# Shaping a nanobody against a DUF3895 protein

The target was a DUF3895 domain-containing protein from Bacillaceae.

Target sequence: MGQISFEDLFAEQAKEKRESTPTPLYKEILALIESEISSALEICECLIESGQVSNERYSSNKPKAYPKICSLLDEMVQQGNVIFIADKNKKDRIYRLNKK

Starting nanobody (VHH): QVQLQESGGGLVQAGGSLRLTCALSERRLIRYVLGWFRQPPGKEREFVASLSIYSGRTHYTDSVKGRFTISRDNAENTLYLQMNSLKTEDTAVYYCAAVRILRYRNPDDFEYWGQGTQVTVSS

The predicted pose of the binder on its target:
């Protein structure tokens, strides 16, 4: 009984939609990129200052939110919306809008 | 590379009002915190107010809260300081300033400065 059910198809589409569906944070990060803010650290600082992410920091003063912000940016790269440019001095990942 | 130019200073009687203007050369202000500072005669330059462009949040030193308002006009690329209920101790050279939000932790981090405009409050 190897027939694909409609429930399986809907589950696959729901999973893909959930993984692709922008969160409020995702949308805000994309808006900052569209405004030509290219630095992941600078994006973090904007979001911290607005209260959208925690102001918790490592002893180096780097935001603890930085890995999550970079993960969301890399997701946008995978989706073709954003281009990864460089990891400046291995301390700040730089991105820009993918202008098709 | 932000250039800033203050204007609107002058002589005003205590209790009066004055609006300072700062013209900015930077087109993309969203990444900046803007501020006003003042240097009273014989004293160190001190923080007055700040405005984060991205969030719109403002901060004021205690001595000006309720009397001064920092604001901006996005269309004119201009920062304002509305000063009401002026006191003789408000006499100072006023400076506008800017800093990238990436570098901003406290008022000592401001990077770009105007030339200053004199405000004199007579009794």
């Amino acid at each position: 009984m190897g027939q694909i059910s409609f429930e399986d198809l809907f589950a696959e589409q729901a999973k893909e939609k959930r993984e692709s569906t922008p969160t409020p944070l995702y949308k805000e990060i994309l808006a900052l990129i569209e405004s030509e803010i290219s630095s992941a650290l600078e994006i973090c600082e904007c979001l911290i200052e607005s209260g959208q992410v925690s102001n918790e920091r490592y002893s180096s003063n780097k935001p603890k939110a930085y890995p999550k912000i970079c993960s969301l940016l890399d997701e946008m790269v995978q989706q073709g919306n954003v281009i990864f440019i460089a990891d400046k001095n291995k301390k700040d990942r730089i991105y820009r809008l993918n202008k098709k | 590379q932000v250039q800033l130019q203050e204007s609107g200073g002058g002589l005003v009687q205590a209790g009066g009002s004055l609006r300072l203007t700062c013209a900015l050369s930077e087109r993309r202000l969203i990444r900046y915190v803007l501020g006003w500072f003042r240097q009273p005669p014989g004293k160190e330059r001190e923080f007055v107010a700040s405005l984060s462009i991205y969030s719109g949040r403002t901060h004021y030193t205690d001595s000006v809260k309720g009397r001064f308002t920092i604001s901006r006009d996005n269309a004119e690329n201009t920062l304002y300081l509305q000063m009401n209920s002026l006191k003789t101790e408000d006499t100072a050279v006023y400076y506008c300033a800017a800093v990238r939000i990436l570098r901003y932790r406290n008022p000592d981090d401001f990077e770009y400065w105007g030339q200053g405009t004199q405000v004199t409050v007579s009794s």

The site was acidic and mostly helical, with target glutamates E28, E36, E42, E45 and E49 lying among nonpolar L32, I37, L41, C46 and L47. The nanobody met it with its three binding loops, CDR1 to CDR3. Numbering is sequential along each chain and follows no antibody scheme.

Every structure and binding outcome here was computed, not measured.

## Round 1: S55→N/R100→H

In the binder's CDR2, S55 hydrogen-bonded to target E49 and touched S50, while CDR3's R100 formed a salt bridge with target E42. Against the starting design, the first incumbent, this pair likely lost heavily on binding. No reliable pose emerged, and neither change could be blamed alone.

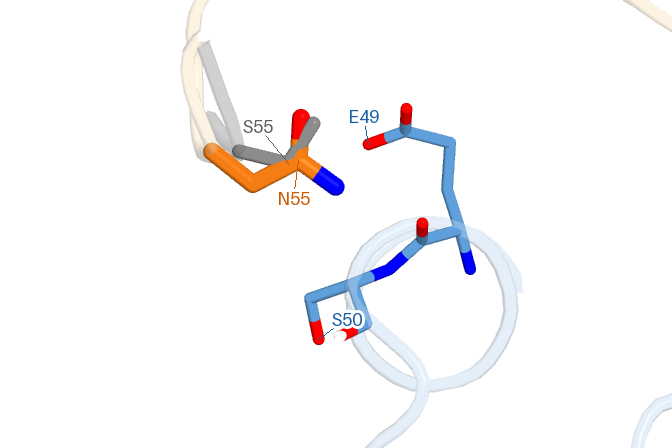
S55→N overlaid on the earlier pose near target E49 and S50, with the old side chain gray, the new orange and target residues blue. Here and below, any dashes link polar atoms that lie close in one sampled model; the text goes by what most predictions agree on, which may be fewer bonds.

## Round 2: R105→I

CDR3's R105 paired with target E45, though it also lay near the target's positive R57. With isoleucine there, predicted affinity slipped. The variant could not be placed confidently; perhaps the salt bridge had been worth more than the repulsion cost.

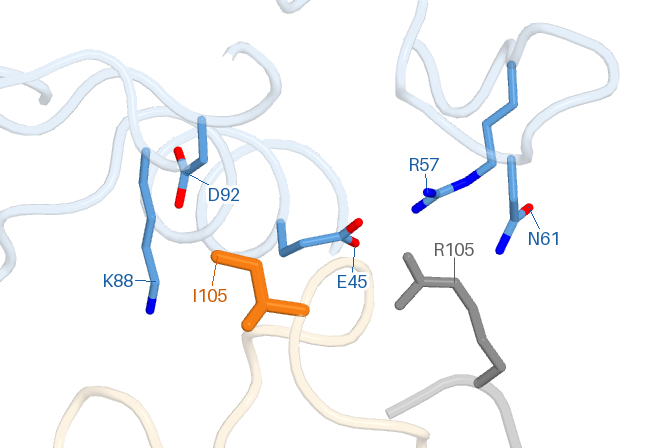
R105→I overlaid on the earlier pose near target E45, R57 and N61.

## Round 3: S52→R/Y54→K

In CDR2, S52 hydrogen-bonded to target E49. Binder Y54 lay against target L32, C46 and S50 and hydrogen-bonded to E28 and Q52. The prediction was much weaker binding. No dependable pose remained. Losing the ring may have mattered, but its effect was not isolated.

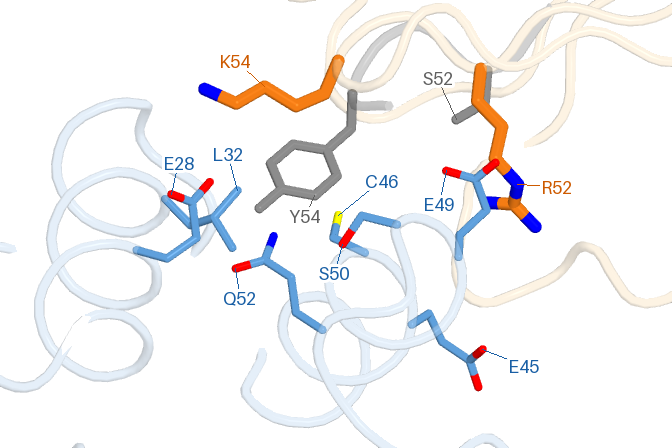
S52→R/Y54→K overlaid on the earlier pose near target E28, L32, C46 and E49.

## Round 4: I30→L/R100→N

CDR1's I30 touched target S35 and I37, and binder R100 paired with target E42. The combination was likely an improvement and became the incumbent. Leucine reached target L32 as well as I37, while asparagine held E42 through a hydrogen bond. Better nonpolar packing was a plausible cause, though either change could have contributed.

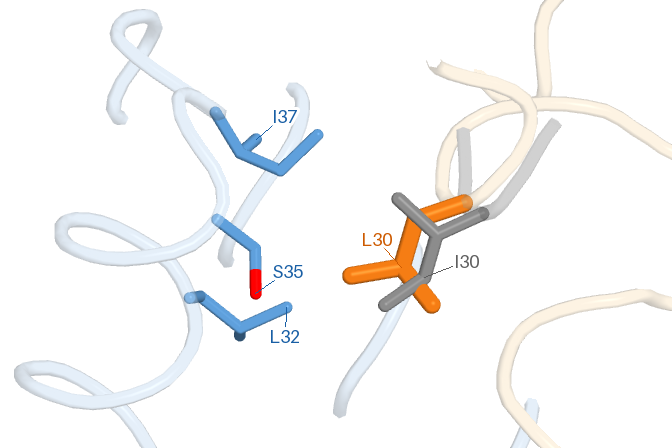
I30→L beside target L32, S35 and I37.

## Round 5: Y54→I

Binder Y54 now touched target L47 along with L32, C46 and S50, still bonding to E28 and Q52. Against the incumbent, isoleucine likely lost badly on binding. It gave no trustworthy pose, suggesting that hydrophobicity alone could not replace tyrosine's reach and hydroxyl.

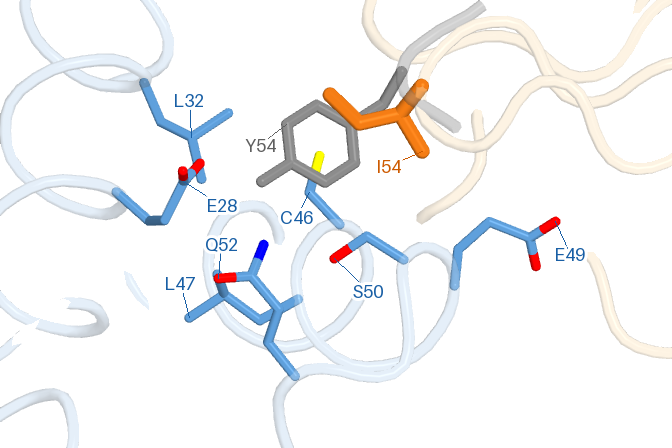
Y54→I among target E28, L32, C46 and Q52.

## Round 6: S52→A

Binder S52 offered its hydroxyl to target E49. With alanine there, modelled affinity climbed, and the change was kept. Alanine rested against E49, and binder I101 gained contact with target E42. A nonpolar contact may have served better than a hydrogen bond that had to compete with water.

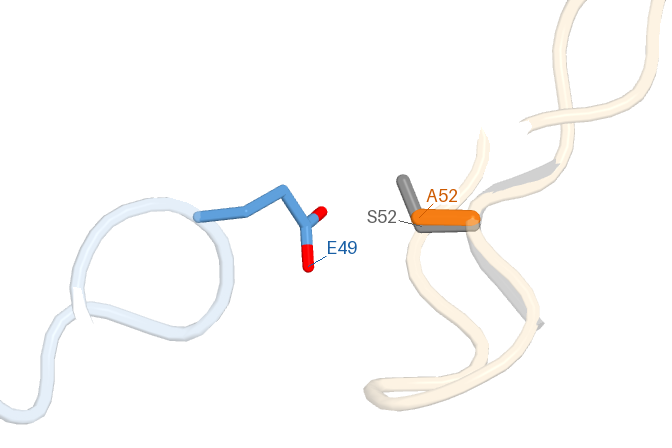
S52→A beside target E49, with the old binder overlaid on the new pose.

## Round 7: R31→L/R105→T

CDR1's R31 paired with target E42, touched I37 and bonded to E36's backbone. Binder R105 paired with target E45 and shared a backbone hydrogen bond with F6. The changes were expected to weaken binding greatly. No convincing pose was found, plausibly because both salt bridges were removed together.

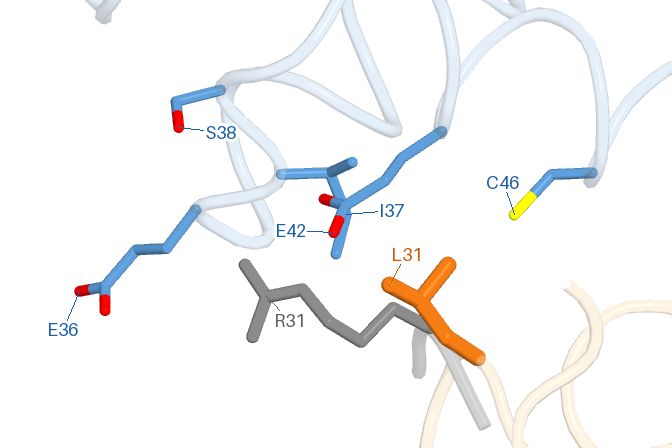
R31→L near target E36, I37 and E42.

## Round 8: R57→H/I101→W

CDR2's R57 bonded to the backbone of target E49 and S50, while CDR3's I101 nestled among target E42, E45, C46 and E49. This pair was likely a major setback. The pose became uncertain. Tryptophan may have been too bulky against the helix, or histidine too short to reach the backbone.

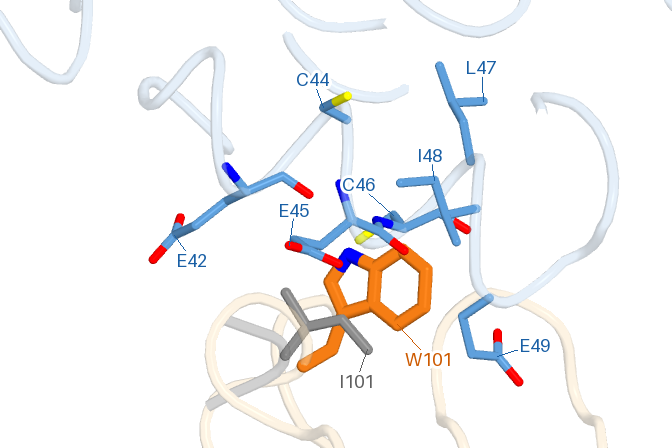
I101→W overlaid on the earlier pose against target E42, E45, C46 and E49.

## Round 9: R31→F/Y104→F

Binder R31 engaged target E36, I37 and E42, and CDR3's Y104 touched target F6. Against the incumbent, the two phenylalanines likely lost by a wide margin. No reliable pose emerged. Losing R31's charge was again a suspect, although Y104's hydroxyl disappeared too.

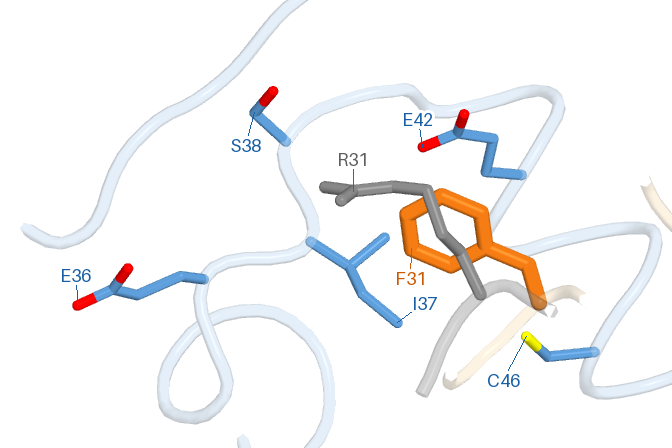
R31→F near target E36, I37 and E42.

## Round 10: R28→E

CDR1's R28 formed a salt bridge with target E36. With the charge reversed, computed affinity fell. The new glutamate sat close to E36, presumably turning attraction into repulsion.

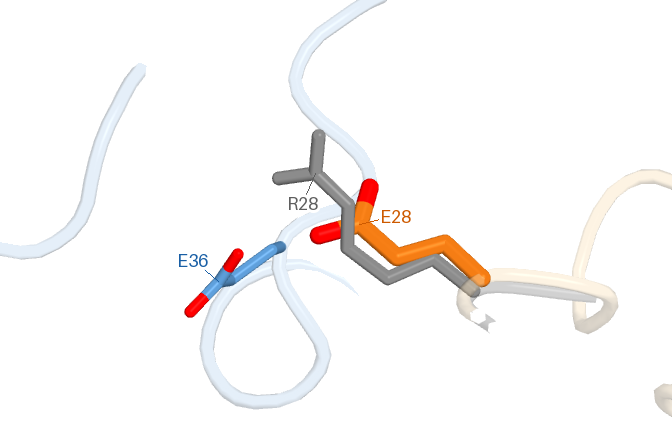
R28→E beside target E36.

## Round 11: I53→G

CDR2's I53 had no consistent contact with the target. Glycine was predicted to strengthen binding and joined the incumbent. It made no steady contact either, but the pose shifted. Binder R27 took over from R28 in the salt bridge to target E36, binder R57 gained one with target E49, and binder R31 lost its bond to E36's backbone. Glycine's flexibility may have let the loop settle differently, an indirect way to reshape an interface.

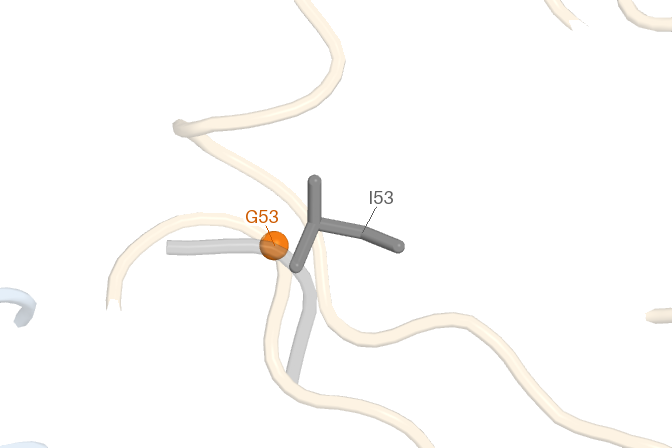
I53→G, with no target residue near enough to draw.

## Round 12: R27→N/I101→H

CDR1's R27 now paired with target E36, and binder I101 lay against target E42, E45, C46 and E49. The combination was likely a large setback. It could not be placed confidently. A polar ring may have fitted poorly where isoleucine had packed, but the two changes were not separated.

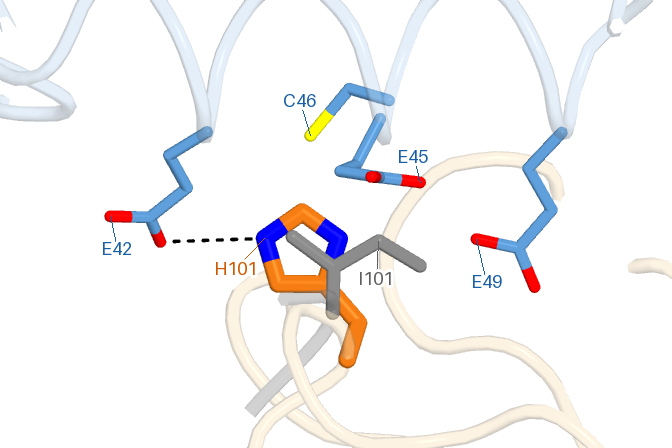
I101→H among target E42, E45, C46 and E49.

## Round 13: R27→K

Binder R27, the partner of target E36, was next changed alone. Against the incumbent, lysine likely tied on binding, and it was not kept. It made no lasting target contact, suggesting that this particular salt bridge contributed little.

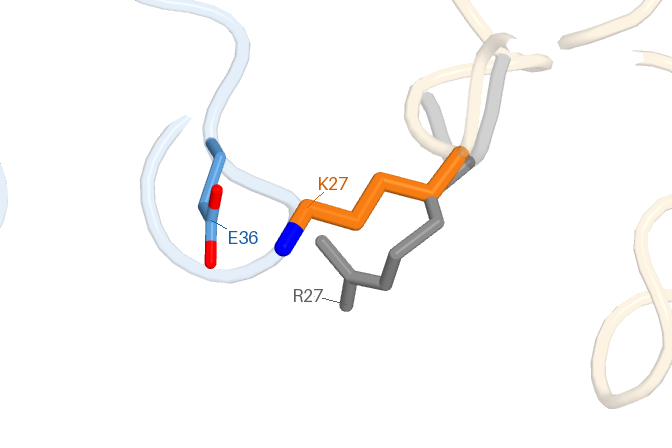
R27→K near target E36.

## Round 14: R57→K

Binder R57 paired with target E49 and bonded to the backbone of E49 and S50. With lysine there, predicted affinity was roughly preserved, and the incumbent stayed. Lysine lost the salt bridge but bonded to E49's backbone and touched S50, which apparently sufficed.

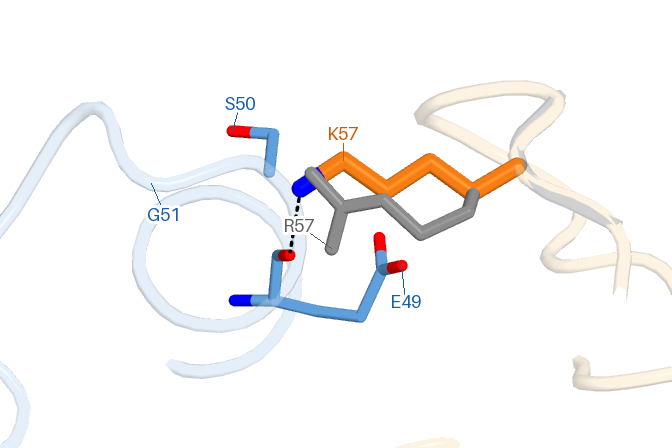
R57→K near target E49, S50 and G51, with the old binder overlaid on the new pose.

## Round 15: R28→E

In the shifted pose, binder R28 rested against target E36 and I37 without a salt bridge. Glutamate was expected to weaken binding sharply. It again lay near E36, and repulsion probably outweighed binder R31's regained bond to that residue's backbone. Charge could evidently matter even where no salt bridge existed.

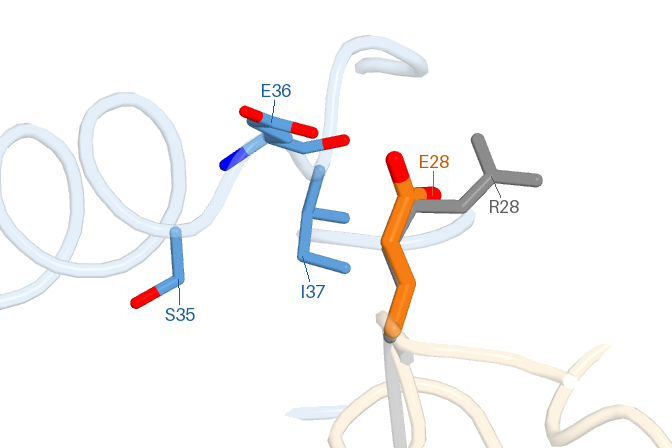
R28→E near target S35, E36 and I37, with the old binder overlaid on the new pose.

## Round 16: Y54→P

Binder Y54 still covered target L32, C46, L47 and S50 and bonded to E28 and Q52. Proline was likely a severe setback. It touched only C46. Although binder S55 gained a backbone hydrogen bond to target E49, the binder's L30, I101 and R105 lost contacts with target I37, E42 and E45, respectively. The tyrosine seemed to steady the other loops too.

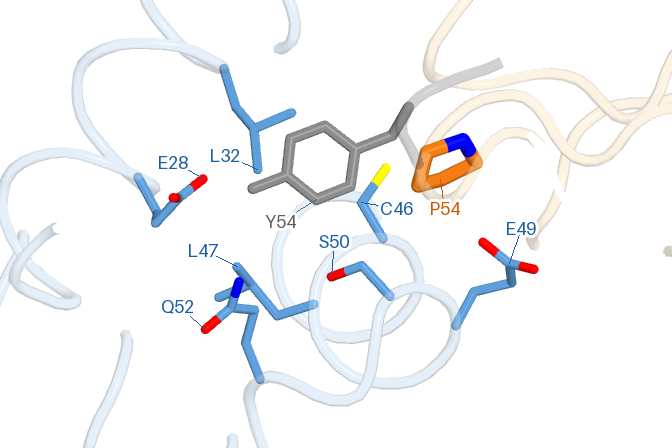
Y54→P among target E28, L32, C46 and Q52.

## Round 17: Y54→I

Binder Y54, with those same contacts, was changed to isoleucine, this time beside G53. Against the incumbent, it likely lost heavily on binding. Isoleucine reached target L32 and C46 but made neither of tyrosine's hydrogen bonds. Binder S55 again gained its backbone bond, while I101 lost target C46 and R105 lost target E45. Partial packing appeared insufficient.

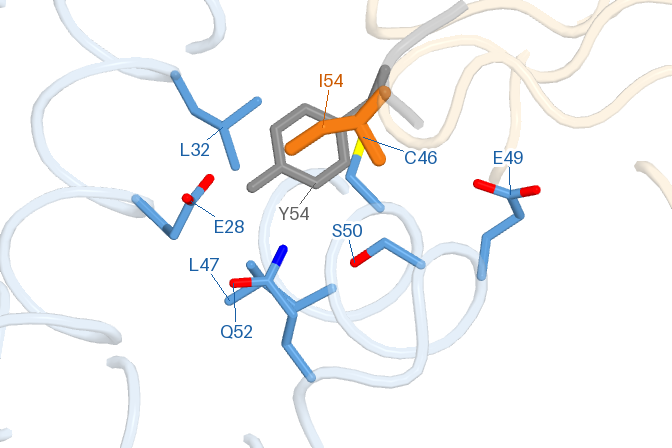
Y54→I near target L32, C46, L47 and S50.

## Round 18: S55→K/R57→Y

Binder S55 and R57 both engaged target E49 and S50. With both replaced, modelled affinity dropped steeply. No dependable pose remained; lysine may have crowded serine's spot, or tyrosine may have failed to reproduce arginine's polar contacts.

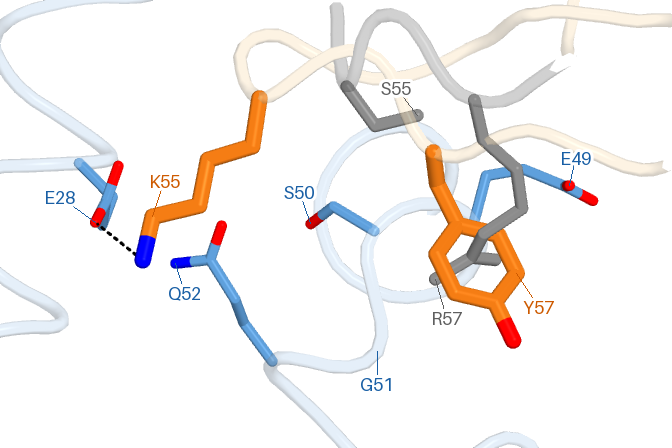
S55→K/R57→Y near target E49, S50 and Q52.

## Round 19: A52→F

Binder A52 rested against target E49. Phenylalanine was predicted to leave binding about unchanged and was not kept. It also touched E49, but binder I101 lost target C46 and E49, and binder R105 lost its salt bridge. The contacts did not explain why those losses cost so little.

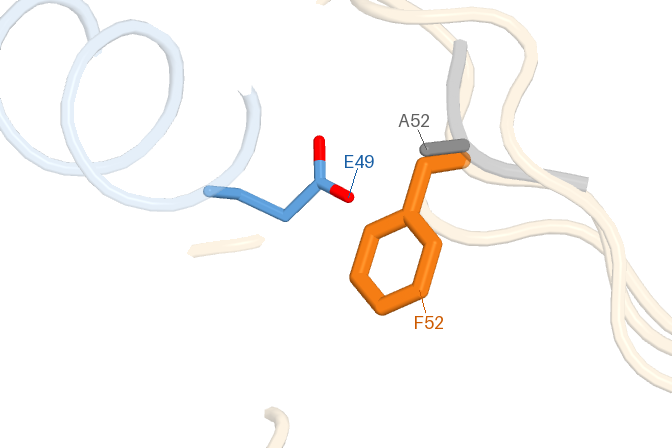
A52→F beside target E49.

## The final design

The best design carried I30→L/S52→A/I53→G/R100→N. It was predicted to bind far better than the start, with a confidently modelled interface.

Final sequence: QVQLQESGGGLVQAGGSLRLTCALSERRLLRYVLGWFRQPPGKEREFVASLAGYSGRTHYTDSVKGRFTISRDNAENTLYLQMNSLKTEDTAVYYCAAVNILRYRNPDDFEYWGQGTQVTVSS

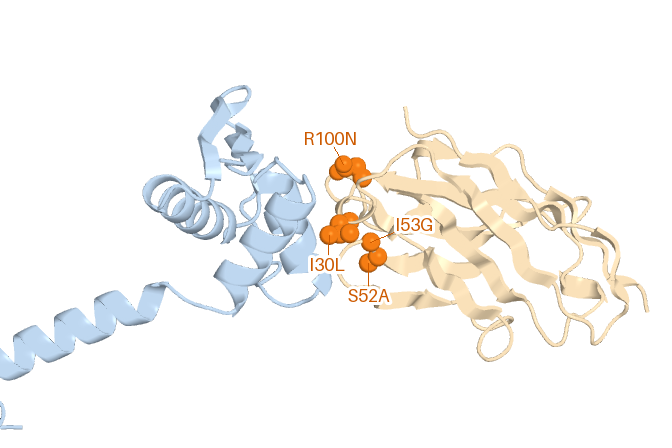
The final complex, with the target pale blue, the binder pale orange and side chains that differ from the start as orange spheres.

## What this target wants from a binder

The predictions most clearly favored tyrosine at binder position 54, with its ring on the target's L32, C46 and L47 patch and hydrogen bonds to E28 and Q52. Nearby, they favored glycine at 53 and a nonpolar residue at 52, where alanine was enough. Leucine at 30 and asparagine at 100 were favored as a pair.

Around that core, the predictions favored positive binder residues facing the target's glutamates, particularly R28 near E36 and R105 near E45. Lysine served about as well as arginine at binder positions 27 and 57. The binder's charged R31, small polar S55 and aliphatic I101 also looked worth keeping, though each was changed only in combination.

The changes to avoid, by these predictions, were an acid at binder position 28, isoleucine or proline at 54, removal of the charge at 105 and, less certainly, a ring at 101.